# Changing a minibinder against a MarR family regulator

The target is a bacterial DNA-binding transcriptional regulator of the MarR family.

Target sequence: MSDTDTPWLDEQEMTLWRLWLRVQTELPAALGRGLAQDSELSMQDFETLVRLSEAPEGRLRISALAEGMHWERSRLSHHLRRMSGRGLVVKQDCLEDGRGSFVELTDAGRAALGSAAPGHVRIVRSLFFDGLQEDERQALTSFLERVLGRVQT

Starting binder sequence: QLSLDLSSSKSPEAKARMLALYAYYKFFKKNGPTPEGIKFIKKFGKGKGYKDFSEEQKKQLDAIIKELEKLQ

Here is the predicted structure of the unmutated complex.
Amino acid sequence: MSDTDTPWLDEQEMTLWRLWLRVQTELPAALGRGLAQDSELSMQDFETLVRLSEAPEGRLRISALAEGMHWERSRLSHHLRRMSGRGLVVKQDCLEDGRGSFVELTDAGRAALGSAAPGHVRIVRSLFFDGLQEDERQALTSFLERVLGRVQT
Amino acid sequence: QLSLDLSSSKSPEAKARMLALYAYYKFFKKNGPTPEGIKFIKKFGKGKGYKDFSEEQKKQLDAIIKELEKLQ
């Protein structure tokens, strides 16, 4: 009775959904192994460095970085402390207004990113983009944009 | 204090790794090395790309590590 109202996925929809879930687990794992082997950076280190490198003067408020990474503040603080111990970033207190701390990319962190990024991009290209047809790319882009539009409402 | 040699680099990757190692050296020399920092520099410097360093670059890596260990 009640189960007839559930909009269950059909066989083809379930196949796609299961593939999506596997890709979201297995692809980041493969990328992380390559990155660690080549550079001693975790995927989380790399994402942090990329976000900082794209920010003005290589710095962000810790709250903004946590929001962008979808992390809780305490998790990010712990992670940044580990990165700071390796010289990749520094935490800077905002003394003028006293309301928040910034994290800033160091010269060493910028150089580590520059050393790691080419190898990382080659793996991304090899695993995801090689063989992707232009019509597939356009359709996938359009679909993902629609999904994200629904998520962000 | 230690000079940087990029002219002996065997590849663009070796050059980029040496630049990163030198940046780590300057950071830790200025700010004081930590045991975690020295451990990281050793792992980064002697990782996958080590075989692509020239003999001069391998000597520079050893010198960086020794100098930072003295500063502890």

Every structure and binding effect described here is computed, and none is measured.

1. Introduced into the starting binder, A16S+R17N+F27Q is a large setback for predicted binding. Originally, binder Ala16 touches target Ser115, Arg17 hydrogen-bonds to the target's Asp38 backbone, and Phe27 covers target Gly87, Val90 and Thr106. The candidate cannot be placed reliably, perhaps partly because glutamine lacks that broad ring. The starting design remains the baseline.

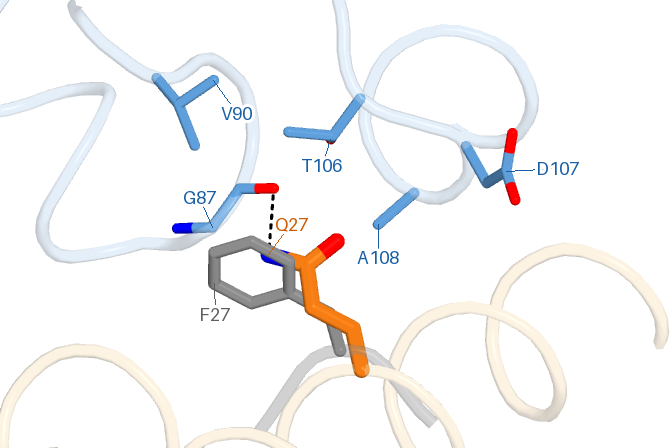
F27Q near target Gly87, Val90 and Thr106, with the old side chain gray, the new one orange and target residues blue. Throughout, dashed lines are the polar contacts of just the one model drawn; the description keeps to bonds found in a majority of the models.

2. The A23E+E36A+G49Y change helps predicted binding. In binder helix 1, Glu23 extends alanine's contact with target Ala108 to Asp107 and Ala111, which may outweigh the like charge of Asp107. Binder Ala36 and Tyr49 only graze the target. Elsewhere, binder Arg17 gains a salt bridge to target Asp38 and a hydrogen bond to Ser115, and binder Tyr24 reaches target Ala112. The changes share the credit, and this candidate becomes the baseline.

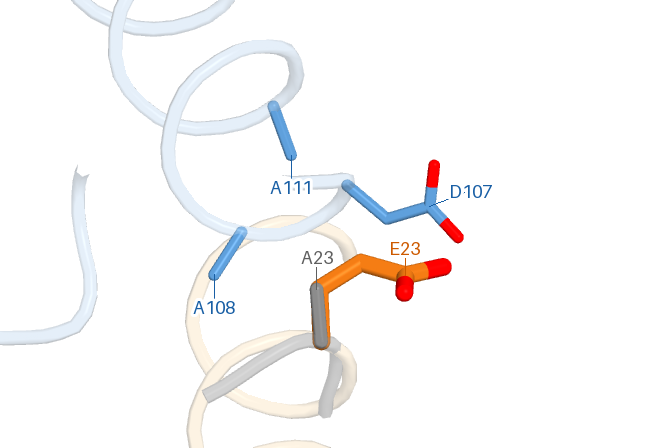
A23E beside target Asp107, Ala108 and Ala111.

3. When it comes to E23Y+K43V+F44Q, predicted binding gets much worse, with no dependable pose. Besides replacing binder Glu23, the candidate alters helix 2, where Lys43 and Phe44 meet target Glu40 and Ser39. Valine is shorter than lysine and less suited to helices, while glutamine gives up an aromatic surface, so either may contribute.

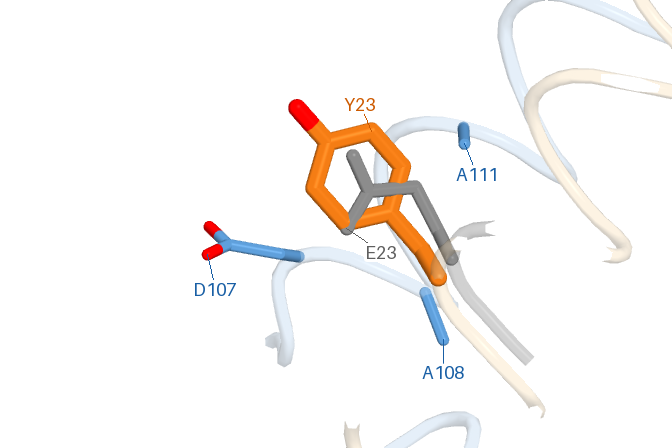
E23Y beside target Asp107, Ala108 and Ala111.

4. Computationally, the binder carrying R17K+A20L+E23M+F40E binds far less favorably than the baseline, and its placement is uncertain. Binder Ala20 sits against target Ala111, where leucine may not fit. Binder Phe40 contacts target Glu40, Leu41 and Arg86, so glutamate there would trade nonpolar contact for a charge near another acid.

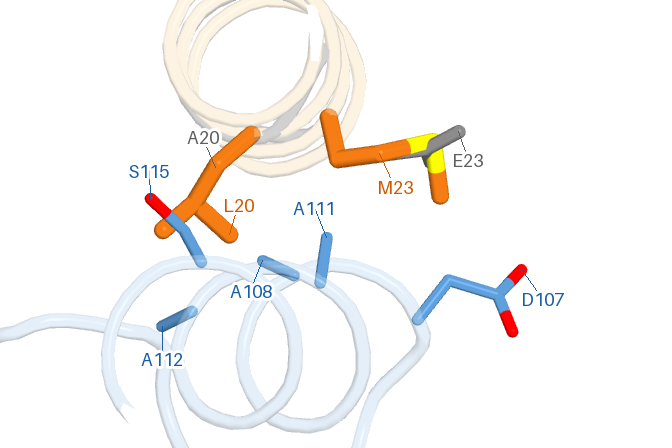
E23M and A20L overlaid on the baseline pose, near target Asp107, Ala111 and Ala112.

5. Introduced into the baseline, E13K+F27G+F44I+Y49F is a major predicted setback, leaving no trustworthy complex. Lysine reverses the charge of binder Glu13, which forms a salt bridge with target Arg122. Glycine removes the ring lying over target Val90 and may also loosen the binder's first helix.

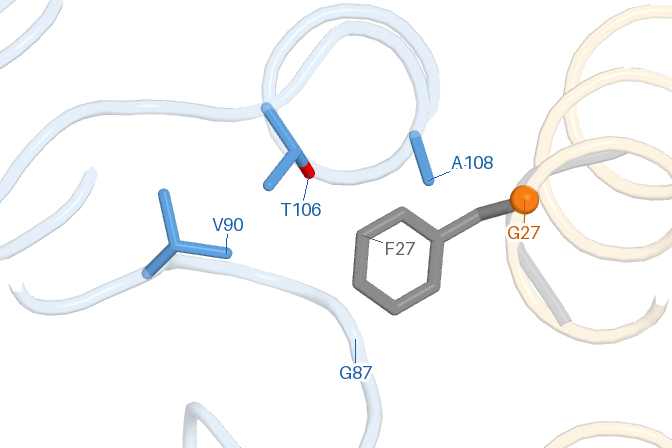
F27G overlaid on the baseline pose, near target Gly87, Val90 and Thr106.

6. The A16V+A20Q+A36G change badly hurts predicted binding. Binder Ala16 and Ala20 face target Ser115 and Ala111, and small side chains let helices approach closely. The new contacts cannot be assigned, but crowding is plausible, as is a less stable helix 2 with glycine.

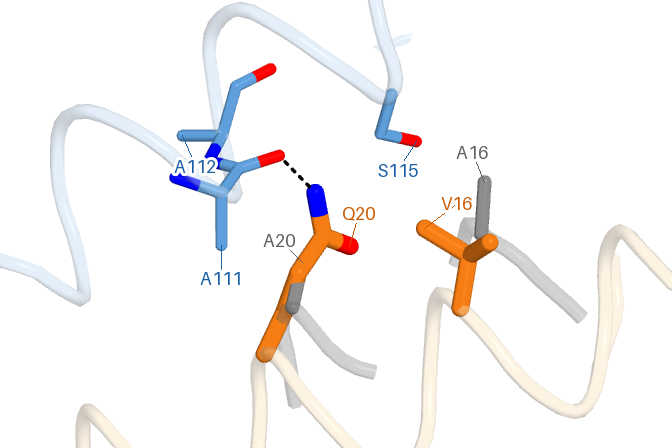
A20Q and A16V facing target Ala111, Ala112 and Ser115.

7. With E13D+F40R+F44Y+K48R, modelled binding gets much worse. Binder Asp13 keeps the salt bridge to target Arg122, Tyr44 hydrogen-bonds to target Ser115, and Arg48 pairs with target Asp38. Binder Arg40 bonds to the target's Glu40 backbone, but loses phenylalanine's contact with Leu41 and brings positive charge near Arg86. Binder Tyr24 also loses target Ala112. Added polar bonds apparently fail to offset these costs.

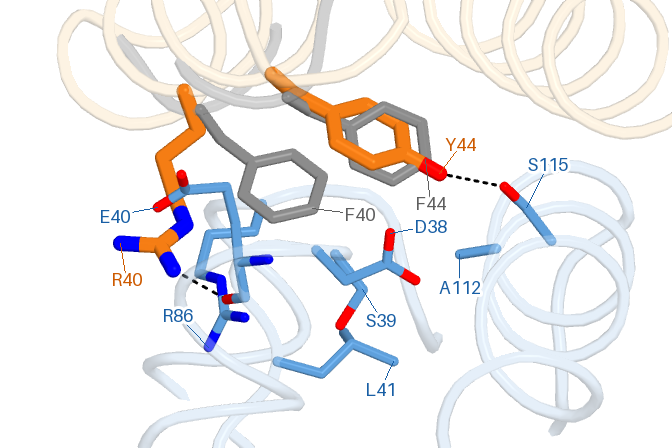
F40R and F44Y among target Glu40, Leu41, Arg86 and Ser115.

8. Computationally, the binder carrying R17M+F28M+K43E+K48Y compares very poorly with the baseline and has no clear pose. Methionine cannot reproduce binder Arg17's polar bonds, or the flat face Phe28 presents to target Arg86 and Gly87. Binder Glu43 might also repel target Glu40.

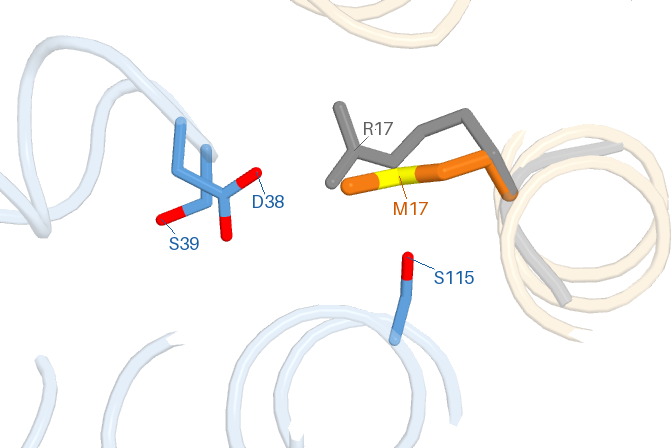
R17M overlaid on the baseline pose, near target Asp38, Ser39 and Ser115.

9. In this binder, K15R+R17F+E23S is a large setback for predicted binding, and the interface is unresolved. Binder Lys15 has no steady target contact, so suspicion falls on losing Arg17's bonds to target Asp38 and Ser115, or on shortening the side chain facing target Asp107 and Ala111.

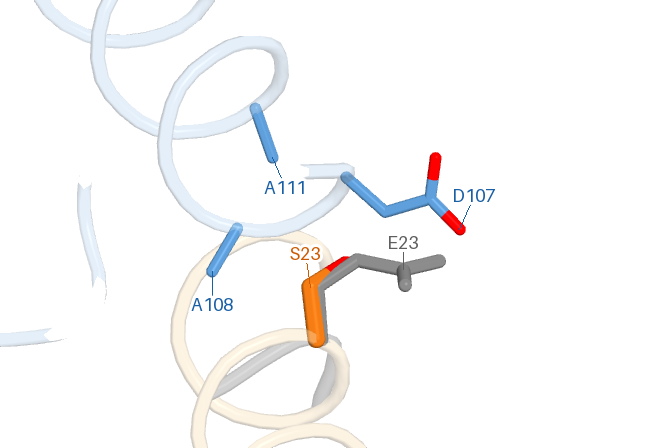
E23S beside target Asp107, Ala108 and Ala111.

10. The R17H+F27L+F28E+K48R change sharply hurts predicted binding. It removes the neighboring binder rings around target Gly87, while histidine lacks arginine's reach toward target Asp38. Either loss could matter, but no reliable complex emerges to show which.

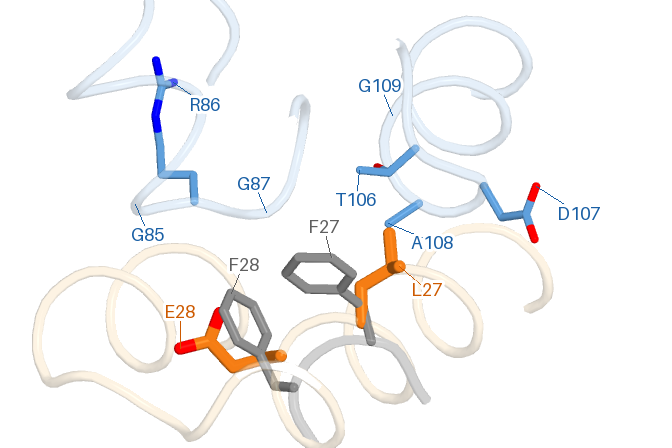
F27L and F28E overlaid on the baseline pose, near target Arg86, Gly87 and Thr106.

11. When it comes to Y24L+F27Y+A36E+K70A, predicted binding gets much better. Binder Leu24 keeps target Ala108 but gives up Leu88 and Ala112, and binder Phe44 now reaches that Ala112. Binder Tyr27 retains the ring contacts with target Gly87, Val90 and Thr106. The binder's restored Glu36 remains peripheral, position 70 makes no steady contact, and Arg17 loses its salt bridge. A smaller residue at 24 may let its neighbors settle, though the contacts do not clearly explain the gain or isolate its source. This candidate becomes the baseline.

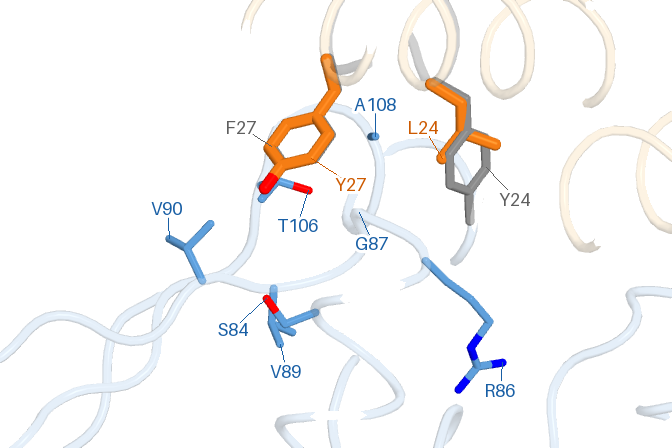
F27Y and Y24L near target Gly87, Val90, Thr106 and Ala108.

12. Computationally, the binder carrying A16K+R17Q+E23H+K43F binds far less favorably than the new baseline. Binder Lys16, His23 and Phe43 keep their predecessors' partners. Gln17, however, only brushes target Ser115, losing arginine's hydrogen bonds to it and to the Asp38 backbone. That loss is the most visible possible cause.

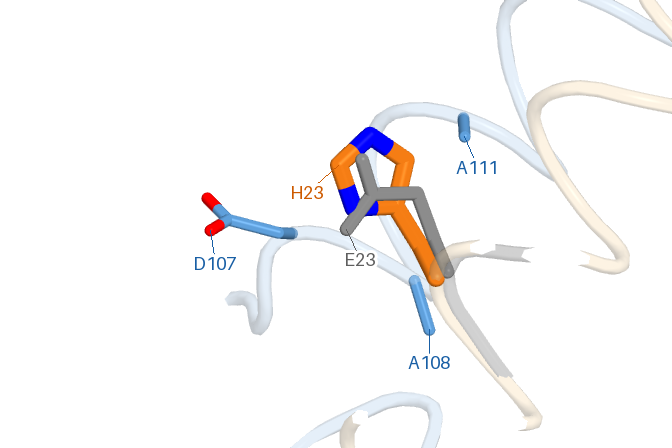
E23H beside target Asp107, Ala108 and Ala111.

13. Introduced into the baseline, K15R+R17Y+E23Q+Y27N is a severe predicted setback, with no credible placement. Asparagine is probably too small and polar to replace binder Tyr27 over target Val90, and the hydrogen-bonding Arg17 leaves the binder at the same time.

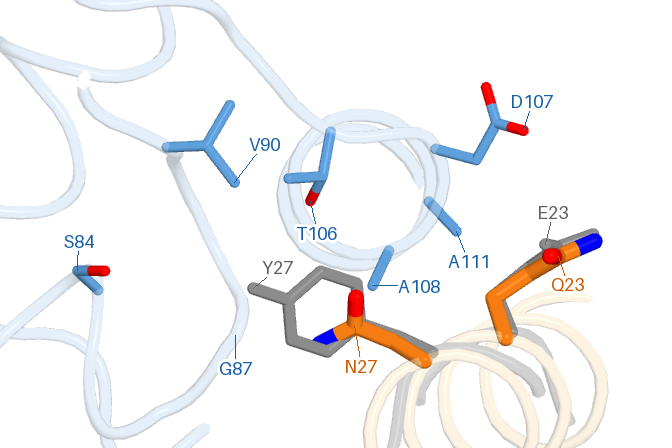
E23Q and Y27N near target Val90, Thr106, Asp107 and Ala111.

14. The E13V+F28L+F40M+Y49F change greatly hurts predicted binding and leaves the pose uncertain. Valine cannot form a salt bridge with target Arg122. Flexible methionine may also fill the site lined by target Glu40, Leu41, Arg86 and Leu88 less well than binder Phe40 does.

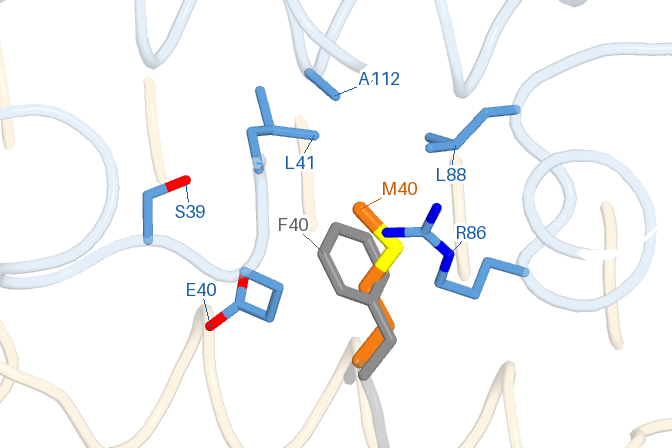
F40M among target Glu40, Leu41, Arg86 and Leu88.

15. With F28D+E36Y+K43W, expected binding gets much worse, and no convincing arrangement appears. Although aspartate could attract target Arg86, it lacks the surface that binder Phe28 lays against Arg86 and Gly87. Tryptophan also removes a positive charge beside target Glu40, whereas binder Glu36 has little contact to lose.

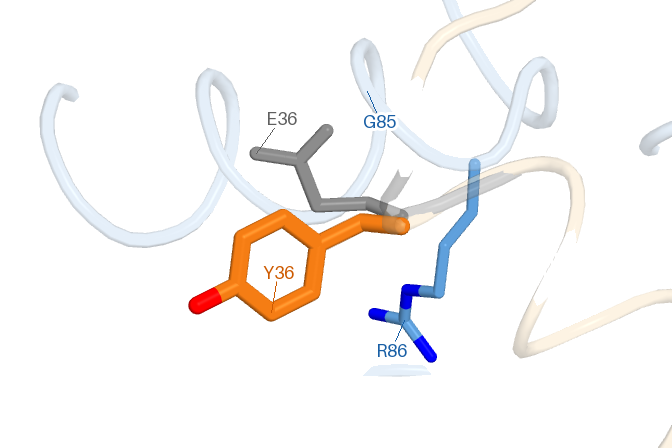
E36Y overlaid on the baseline pose, near target Gly85 and Arg86.

16. Computationally, the binder carrying Y27N+G37D+K43P fares far worse than the baseline and cannot be positioned reliably. Binder Gly37 makes a backbone hydrogen bond with target Gly85, a close approach that aspartate could obstruct. Proline may disrupt binder helix 2, and the Tyr27 ring is lost too.

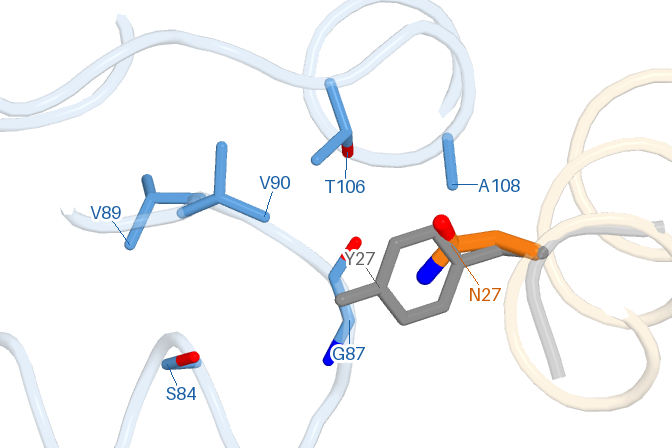
Y27N overlaid on the baseline pose, near target Gly87, Val90 and Thr106.

17. In this binder, R17Y+E23F+F28Q is a large setback for modelled binding. Binder Tyr17 still bonds to the target's Asp38 backbone but merely rests against Ser115, while binder Phe23 keeps glutamate's neighbors. Binder Gln28 only skims target Arg86 and Gly87, Tyr27 loses target Val90, and Phe44 loses target Ala112, suggesting a generally looser fit.

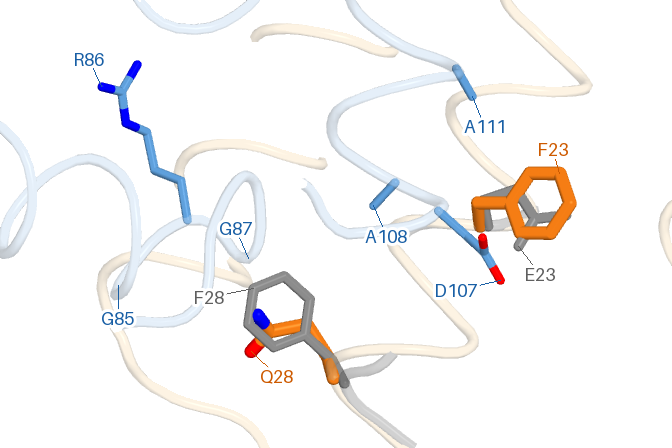
E23F and F28Q near target Arg86, Gly87, Asp107 and Ala111.

18. The Y49N+Q57N+E67D change hurts predicted binding. Binder Asn49 loses tyrosine's faint touch on target Asp38, and binder Phe44 slips from target Ala112. Positions 57 and 67, in binder helix 3, have no steady target contact before or after, so the effect may be indirect.

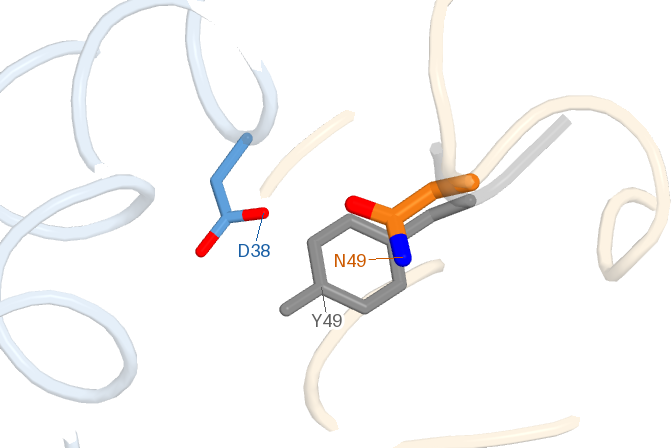
Y49N near target Asp38.

19. When it comes to A16F+L24F+Y27M+F40L, predicted binding gets much worse. Binder Phe16 still meets target Ser115, and Phe24 adds target Leu88 and Ala112. However, binder Met27 trades target Val90 for Ala108, Leu40 retains only target Arg86, and binder Phe28 loses that arginine. Extra bulk elsewhere seemingly cannot replace the binder's rings at 27 and 40.

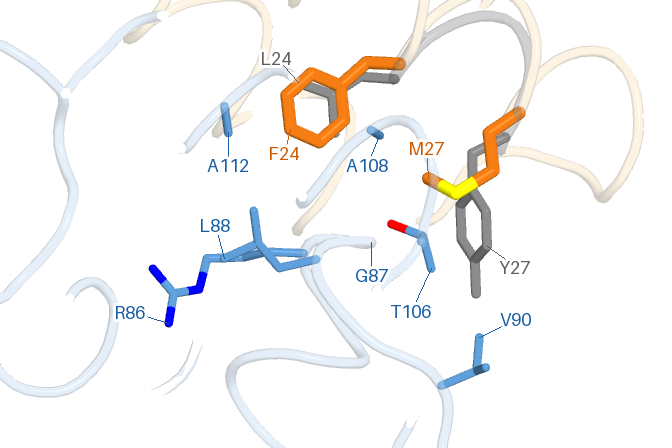
Y27M and L24F near target Leu88, Val90, Ala108 and Ala112.

The best design is candidate 11, which differs from the start by A23E+Y24L+F27Y+G49Y+K70A. It is predicted to bind far better, with a confidently modelled interface.

Final binder sequence: QLSLDLSSSKSPEAKARMLALYELYKYFKKNGPTPEGIKFIKKFGKGKYYKDFSEEQKKQLDAIIKELEALQ

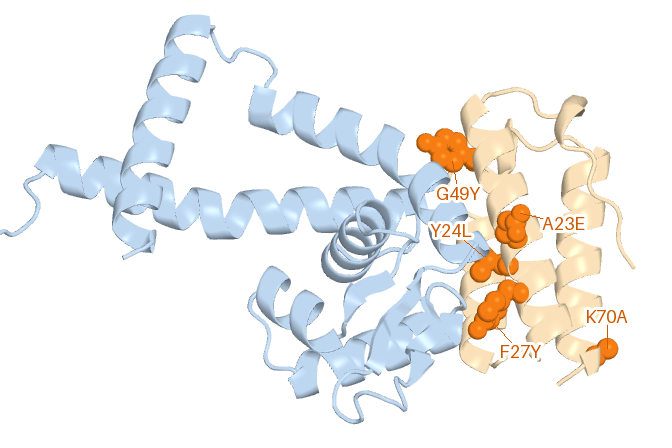
The whole final complex, with the target pale blue, the binder pale orange and side chains that differ from the start as orange spheres.

The predictions favor a binder with an aromatic face: Tyr27 over target Gly87, Val90 and Thr106, Phe28 against target Arg86 and Gly87, Phe40 beside target Leu41 and Leu88, and Phe44 at target Ser39 and Ala112. They favor small binder residues at 16, 20 and 37, with Thr34 and Gly37 bonding to the target's Gly85 backbone. Binder Glu23 and Leu24 fit beside target Ala108, though neither is tested alone.

The favored polar contacts pair binder Glu13 with target Arg122, binder Arg17 with target Asp38 and Ser115, and binder Lys48 with target Asp38, while binder Lys43 lies along target Glu40. Because every candidate combines changes, these preferences are inferences. On that footing, the predictions argue against stripping the binder's rings at 27, 28, 40 or 44, replacing Arg17, crowding the small positions, reversing interface charges, or putting helix breakers into the contact helices.